# A nanobody against a Devosia DUF6968 protein

A surface that mixes oily side chains with charges of both signs poses a chemical problem: a binder has to cover the nonpolar parts without stranding the charges away from water. This was the problem at a site spanning the helices, strands and loops of a DUF6968 domain-containing protein from Devosia. No binder here was made or assayed, and all structures and outcomes were computed.

Target sequence: MMIAGVRKMTVMTDAGERTVEIRMYLPEPAGPAWDCRYEIDWPEGTISSFAGGNDAIAALHAAIEKIGMELYMSRYHHERRMWWLKPWEGYGFPLPKGARDLLIGHDQRFYGLDADSEGGPD

Starting nanobody (VHH): EVQLLESGGGLVQAGDSLRLSCAASGRTSSVKTMGWFRQAPGKEREFVAAISLKFDFLYYADSVKGRFTISRDNAKNTVYLQMNSLKPEDTAIYYCAAGTSRYPDLSILAEEYDYWGQGTQVTVSS

Structure prediction before any mutation:
């Protein structure tokens, strides 16, 4: 399997800061569909999962959103012990439409979820 | 108050496939995760695979990645473990487990599971 992308997150554990590497692989055929696999190196152990789609692009898009859900549903997010670039600015992953109210910081602002408060040109 | 019933174990040759099933019954509304663990003689119980039922997050041990697939039947509180390309090292008692933790990333930890089946033997001969 070929890597499509890597992101390194930081989490705070009882033993100090740890790097959490996220690896997404290029989509591959899976019978009549396509699978896009990914791994997340949580301090407790590496998890491995995937998202499916009708073609490679659909699978890749679904995987990016599913990784976002993994991060936002994790204990580290809930306990505010995880960051990418800056604390509490999100992780640079999208969420599915029905879950976008979970977004924080830059991830939230990227979607313009508070449109009444975003006036004027930047 | 949740009962777990495993089935599908047996004796096979290296390279064969088996499919394990685990049916959950009782007060299953609190179950958030179902998973498989295994224990070989003289070894500690180890994580094999898990599924977060709400979001279908899938977790696999490195030793089974690419060979095993966990899945579920949404209409029944049943999970499956499809085991392909079996090796003698896969010989173990396989336990189904069910947990109530809200955090899917904890699904790899045995201590996060509240209910356990009695296990089913898988034996892989060379």
């Amino acid at each position: 399997m070929m890597i499509a992308g890597v992101r390194k997150m930081t989490v705070m554990t009882d033993a100090g800061e740890r790097t959490v590497e996220i690896r997404m692989y290029l989509p591959e055929p899976a019978g009549p569909a396509w699978d896009c696999r990914y791994e997340i190196d949580w301090p407790e152990g590496t998890i491995s999962s995937f998202a499916g789609g009708n073609d490679a692009i659909a699978a890749l898009h679904a995987a990016i959103e599913k990784i976002g859900m993994e991060l936002y549903m994790s204990r580290y997010h809930h306990e505010r012990r995880m960051w990418w670039l800056k604390p509490w600015e999100g992780y640079g992953f999208p969420l599915p439409k029905g879950a976008r109210d979970l977004l924080i910081g830059h991830d939230q602002r990227f979607y313009g979820l508070d449109a009444d408060s975003e006036g004027g040109p930047d | 108050e949740v009962q777990l019933l495993e089935s599908g174990g047996g004796l096979v040759q290296a390279g064969d496939s088996l499919r394990l099933s685990c049916a959950a019954s009782g007060r299953t509304s609190s179950v958030k995760t179902m998973g498989w663990f295994r224990q070989a003689p003289g070894k500690e119980r180890e994580f094999v695979a898990a599924i977060s039922l709400k979001f279908d997050f899938l977790y696999y041990a490195d030793s089974v990645k690419g060979r095993f697939t966990i899945s579920r039947d949404n209409a029944k509180n049943t999970v499956y473990l499809q085991m392909n390309s079996l090796k003698p090292e896969d010989t173990a008692i396989y336990y189904c487990a069910a947990g109530t933790s809200r955090y899917p990333d904890l699904s790899i930890l045995a201590e996060e599971y509240d209910y356990w089946g009695q296990g089913t033997q898988v034996t892989v001969s060379s």

Residues are numbered sequentially along each chain, not by an antibody scheme. The starting nanobody could not be placed reliably on the target. Each round mutated the best design so far and was judged against it.

## The CDR2 and CDR3 loops

Round 1 made Leu106Arg in the binder's CDR3, and predicted binding stayed about the same. Neither version settled into a dependable position, so there were no contacts by which to judge the added positive charge. The mutation was not kept.

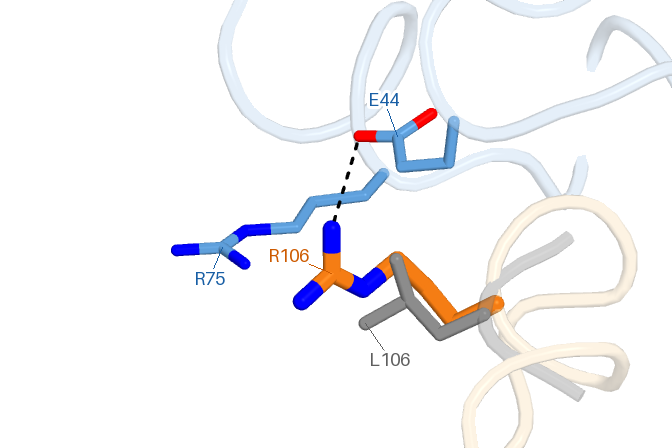
Leu106Arg with target Glu44 and Arg75, showing the old side chain in gray, the new one in orange and target residues in blue. The close-ups each come from a single predicted structure, whose polar contacts are dashed; the text follows the consensus of the predictions, so the two can differ.

In round 2, the CDR2 variant Phe57Gln was predicted to bind less avidly than the starting design. A polar amide replaced an aromatic ring, but with both placements uncertain, the loss could not be traced to a contact.

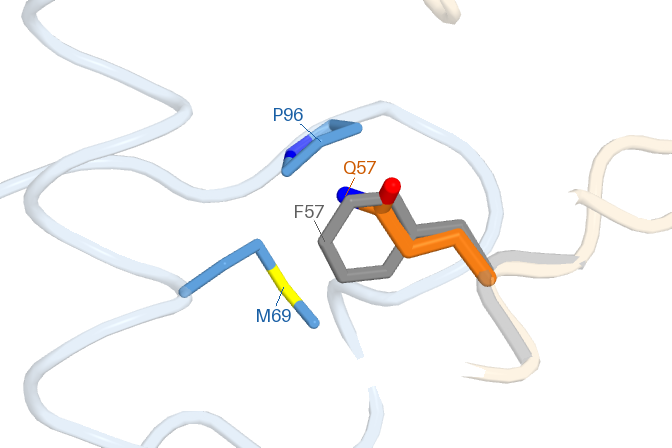
Phe57Gln with target Met69 and Pro96, the old binder overlaid on the new pose.

Under Tyr59Asp, also in CDR2, modelled binding was impaired in round 3. A large ring gave way to a short acid, and the binder still lacked a defined position.

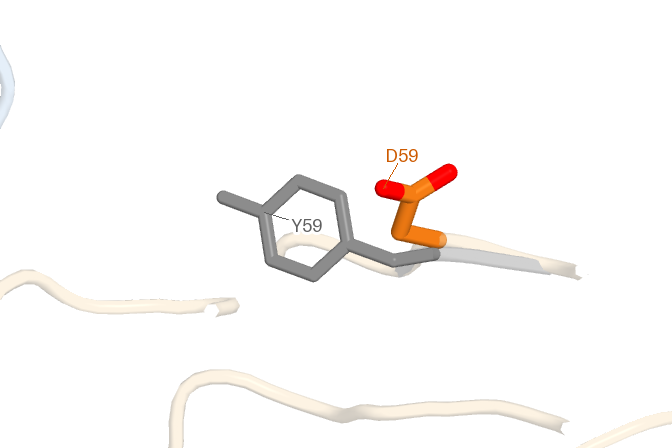
Tyr59Asp, the old binder overlaid on the new pose, with no target residue near enough to draw.

Following Leu106Gln in round 4, the binder was expected to hold less tightly. Neutral glutamine thus fared worse than arginine had, although no trustworthy contacts showed why.

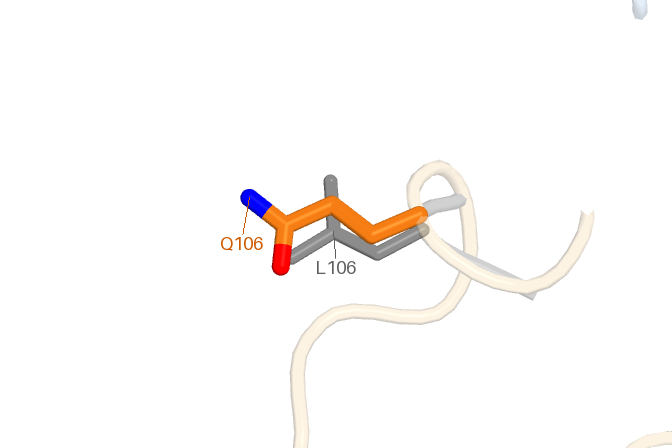
Leu106Gln, the old binder overlaid on the new pose, with no target residue near enough to draw.

Round 5 combined Tyr59Phe with Ile108Pro and Leu109Ser in CDR3, and the prediction was weaker binding. Together they removed a hydroxyl and two branched hydrophobic side chains. The complex remained uncertain, and no single mutation could be blamed.

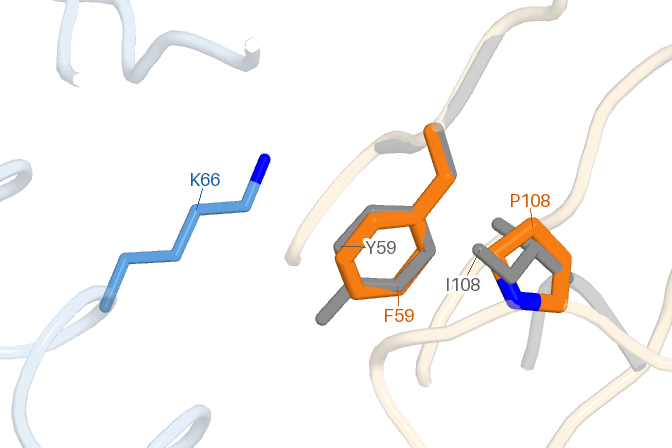
Tyr59Phe and Ile108Pro with target Lys66, the old binder overlaid on the new pose.

The Tyr59Arg variant of round 6 was predicted to bind less avidly. No clear interface emerged, but replacements of either charge had now lost to tyrosine.

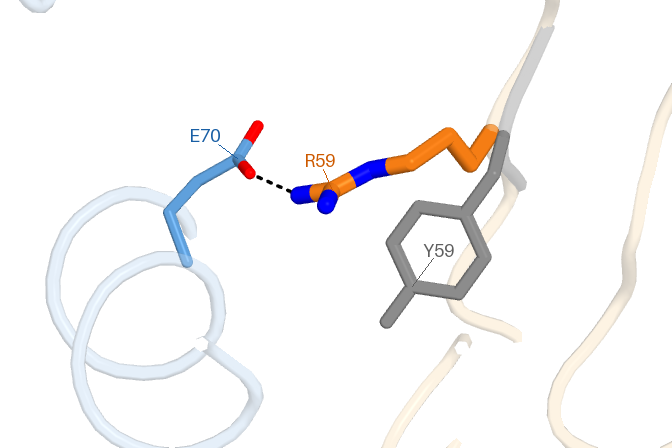
Tyr59Arg with target Glu70, the old binder overlaid on the new pose.

With Phe57Asn in round 7, computed binding was impaired. The placement was again unreliable, and the shorter amide echoed the glutamine result.

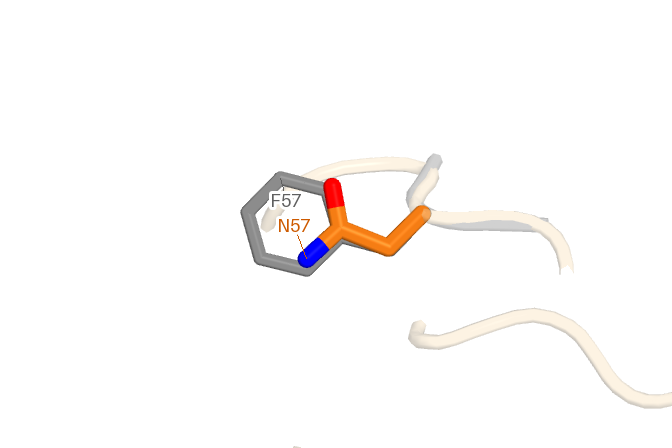
Phe57Asn, the old binder overlaid on the new pose, with no target residue near enough to draw.

After Phe57Leu in round 8, the predicted hold was looser. Leucine kept the position nonpolar, so hydrophobicity alone seemed insufficient. The ring's size or flat shape may have mattered, though no dependable contacts confirmed this.

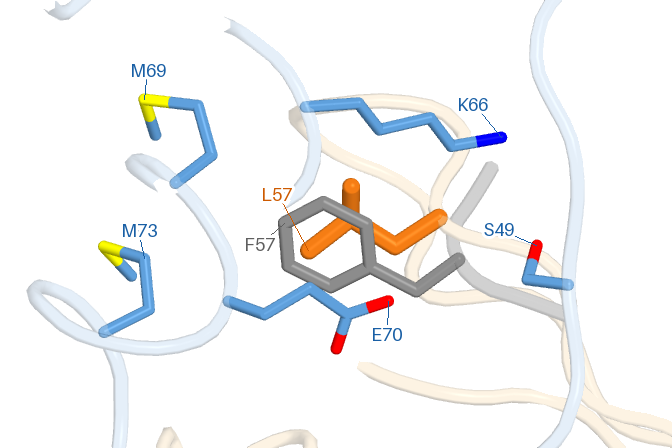
Phe57Leu with target Ser49, Lys66, Met69, Glu70 and Met73.

Round 9 brought Phe55Val, Phe57Tyr and Tyr59Lys together in CDR2, and modelled binding was worse. Position 57 stayed aromatic while positions 55 and 59 lost their rings, but the effects could not be separated and the binder's placement stayed unresolved.

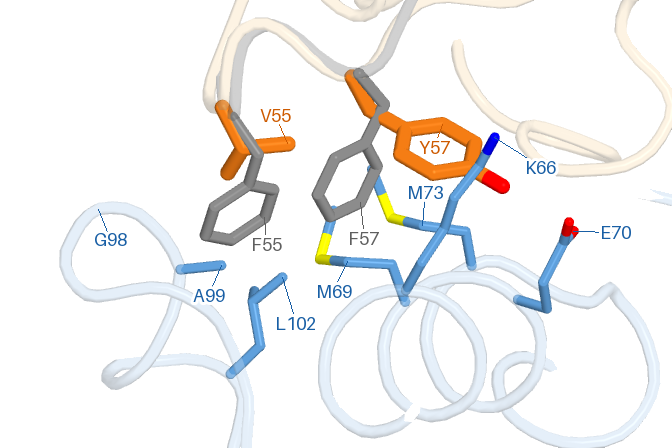
Phe57Tyr and Phe55Val with target Lys66, Met69, Glu70, Met73, Gly98, Ala99 and Leu102, the old binder overlaid on the new pose.

The Tyr59Gly variant of round 10 was expected to bind less avidly. It too lacked a reliable placement. Since removing the side chain was also unfavourable, tyrosine probably contributed something of its own. The starting sequence remained the best design so far.

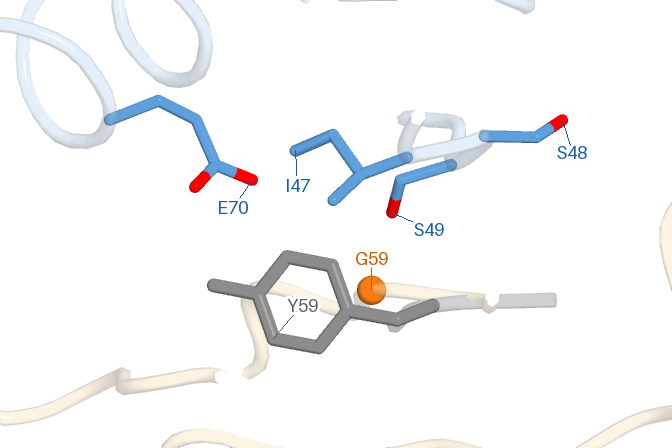
Tyr59Gly with target Ile47, Ser48, Ser49 and Glu70.

## CDR3 residues 102 to 109

Under Asp105Glu in round 11, predicted binding was greatly improved. With aspartate there had been no credible complex. Now a defined one appeared, in which the binder's Glu105 rested against target Trp42 and Ser74 and hydrogen-bonded to the backbone of target Arg75. The charge was unchanged, so the extra methylene probably supplied the reach for that bond and some surface to lay against the tryptophan. The mutation was carried forward.

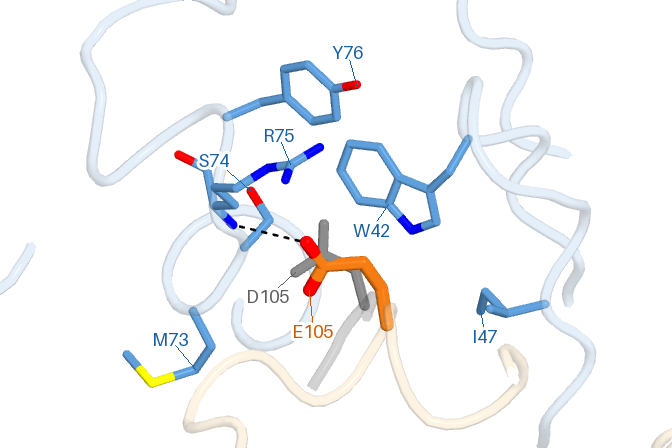
Asp105Glu with target Trp42, Ile47, Met73, Ser74, Arg75 and Tyr76.

Following Leu109Ile in round 12, the binder was predicted to hold far less tightly. Its Leu109 had lain against target Glu44, and with isoleucine the whole placement became uncertain. The two are isomers, which pointed to shape: branching next to the backbone may have disturbed the loop or its fit. Leucine stayed.

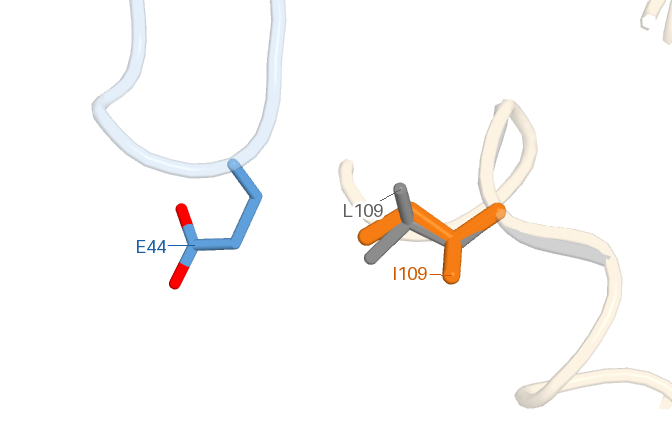
Leu109Ile with target Glu44, the variant overlaid on the earlier design's pose.

Round 13 joined Ser52Phe in CDR2 with Arg102Pro and Leu106Arg in CDR3, and predicted binding was better. Binder position 52 had no consistent target contact before or after. Arg102 had grazed target His78, whereas Pro102 grazed target Met73. Leu106 had leaned on target Glu44, and Arg106 formed a salt bridge with it, though close to the like charge of target Arg75.

The salt bridge was a plausible contributor, as was stiffening of the loop by proline, but no mutation could be given the credit. Leu106Arg alone had made little difference in round 1, in a binder without Glu105. All three were kept.

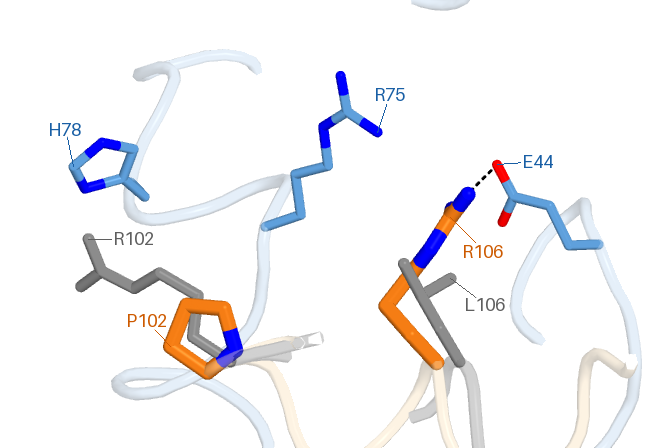
Leu106Arg and Arg102Pro with target Glu44, Arg75 and His78.

The Tyr103Asp variant of round 14 was predicted to bind far less avidly. The binder's Tyr103 had covered target Ser74, Arg75 and His78 and hydrogen-bonded to the histidine. With aspartate, no dependable complex remained. A short acid presumably could not replace the ring's broad surface, even with an arginine nearby, and the mutation was dropped.

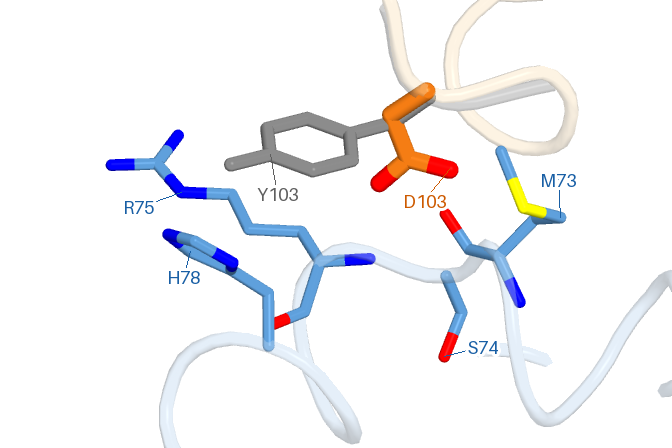
Tyr103Asp with target Met73, Ser74, Arg75 and His78, the variant overlaid on the earlier design's pose.

## CDR1

With Thr33Ala in round 15, computed binding was improved. Neither residue touched the target consistently, so the contacts did not explain the gain. The smaller side chain may have let neighbouring binder loops settle differently. This variant became the best design so far.

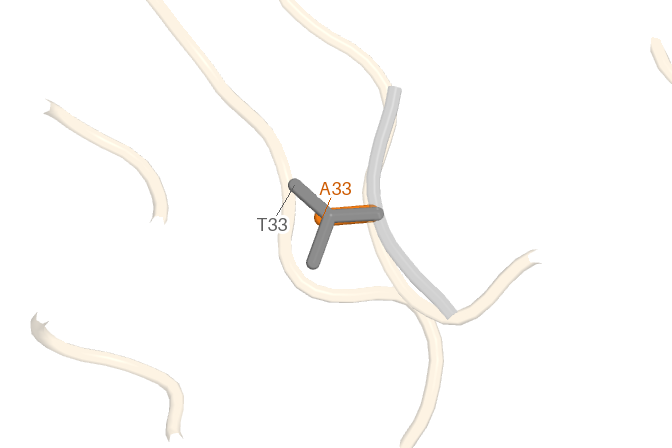
Thr33Ala, with no target residue near enough to draw.

## CDR3 beside target Met73

After Pro104Ser in round 16, the expected hold was far weaker. The binder's Pro104 had nestled against target Met73. Ser104 instead made a hydrogen bond to target Glu70 and a backbone-to-backbone one with Met73. These apparently did not repay the loss of proline's nonpolar contact and rigidity, perhaps because such polar groups already bond well to water. Proline stayed.

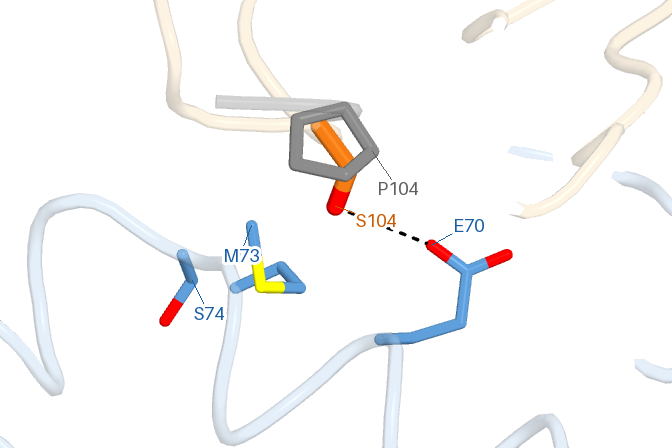
Pro104Ser with target Glu70, Met73 and Ser74.

## The assembled interface

The best design overall came from round 15 and carried Thr33Ala, Ser52Phe, Arg102Pro, Asp105Glu and Leu106Arg. It had a confidently modelled interface and was predicted to bind far better than the start.

Final nanobody: EVQLLESGGGLVQAGDSLRLSCAASGRTSSVKAMGWFRQAPGKEREFVAAIFLKFDFLYYADSVKGRFTISRDNAKNTVYLQMNSLKPEDTAIYYCAAGTSPYPERSILAEEYDYWGQGTQVTVSS

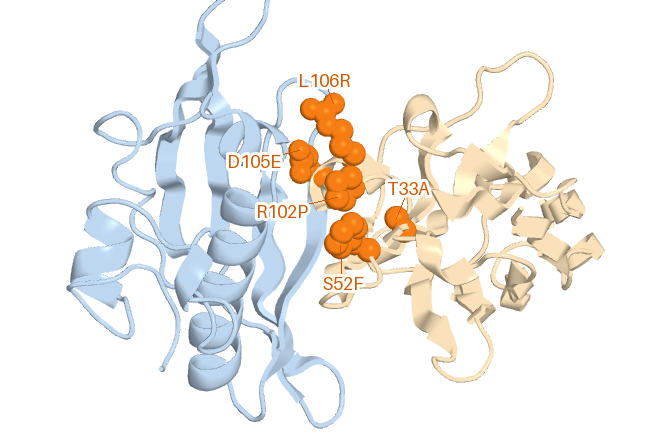
The whole final complex, with the target in pale blue, the binder in pale orange and side chains that differ from the start as orange spheres.

## What this target wants from a binder

The predictions favoured aromatic CDR2 side chains over the target's helical methionines and the adjoining strand. In the final model, binder Phe52 touched target Met73, Phe55 covered Met69 and Met73, and Phe57 lay on Lys66, Met69 and Glu70. Binder Tyr59 contacted target Ile47, Ser49 and Glu70 and hydrogen-bonded to the last. These contacts offered a likely reason for the early losses at positions 57 and 59.

Backbone hydrogen bonds linked binder Asp56, Leu58 and Tyr60 to target Lys66, Ser49 and Ser48, respectively, and Leu58 also touched target Phe50. In the binder's framework, Lys65 formed a salt bridge with target Glu39, while Asp62 sat near that same acid. None of these binder positions was varied.

In CDR3, the predictions favoured tyrosine at 103 against target Ser74, Arg75 and His78, proline at 104 on Met73, and glutamate at 105 reaching Trp42 and the Arg75 backbone. Binder Ile108 covered target Gly45 and Ile47, while Leu109 and Arg106 met target Glu44. Arginine at 106 was favoured only as part of a combination, and alanine at 33 was favoured without a steady contact.

The changes to avoid, by these predictions, were removing the rings at binder positions 57, 59 and 103, shortening the acid at 105, moving the branch at 109, and trading proline at 104 for serine's hydrogen bonds. At this site, a side chain's length and shape appeared to count as much as its charge or polarity.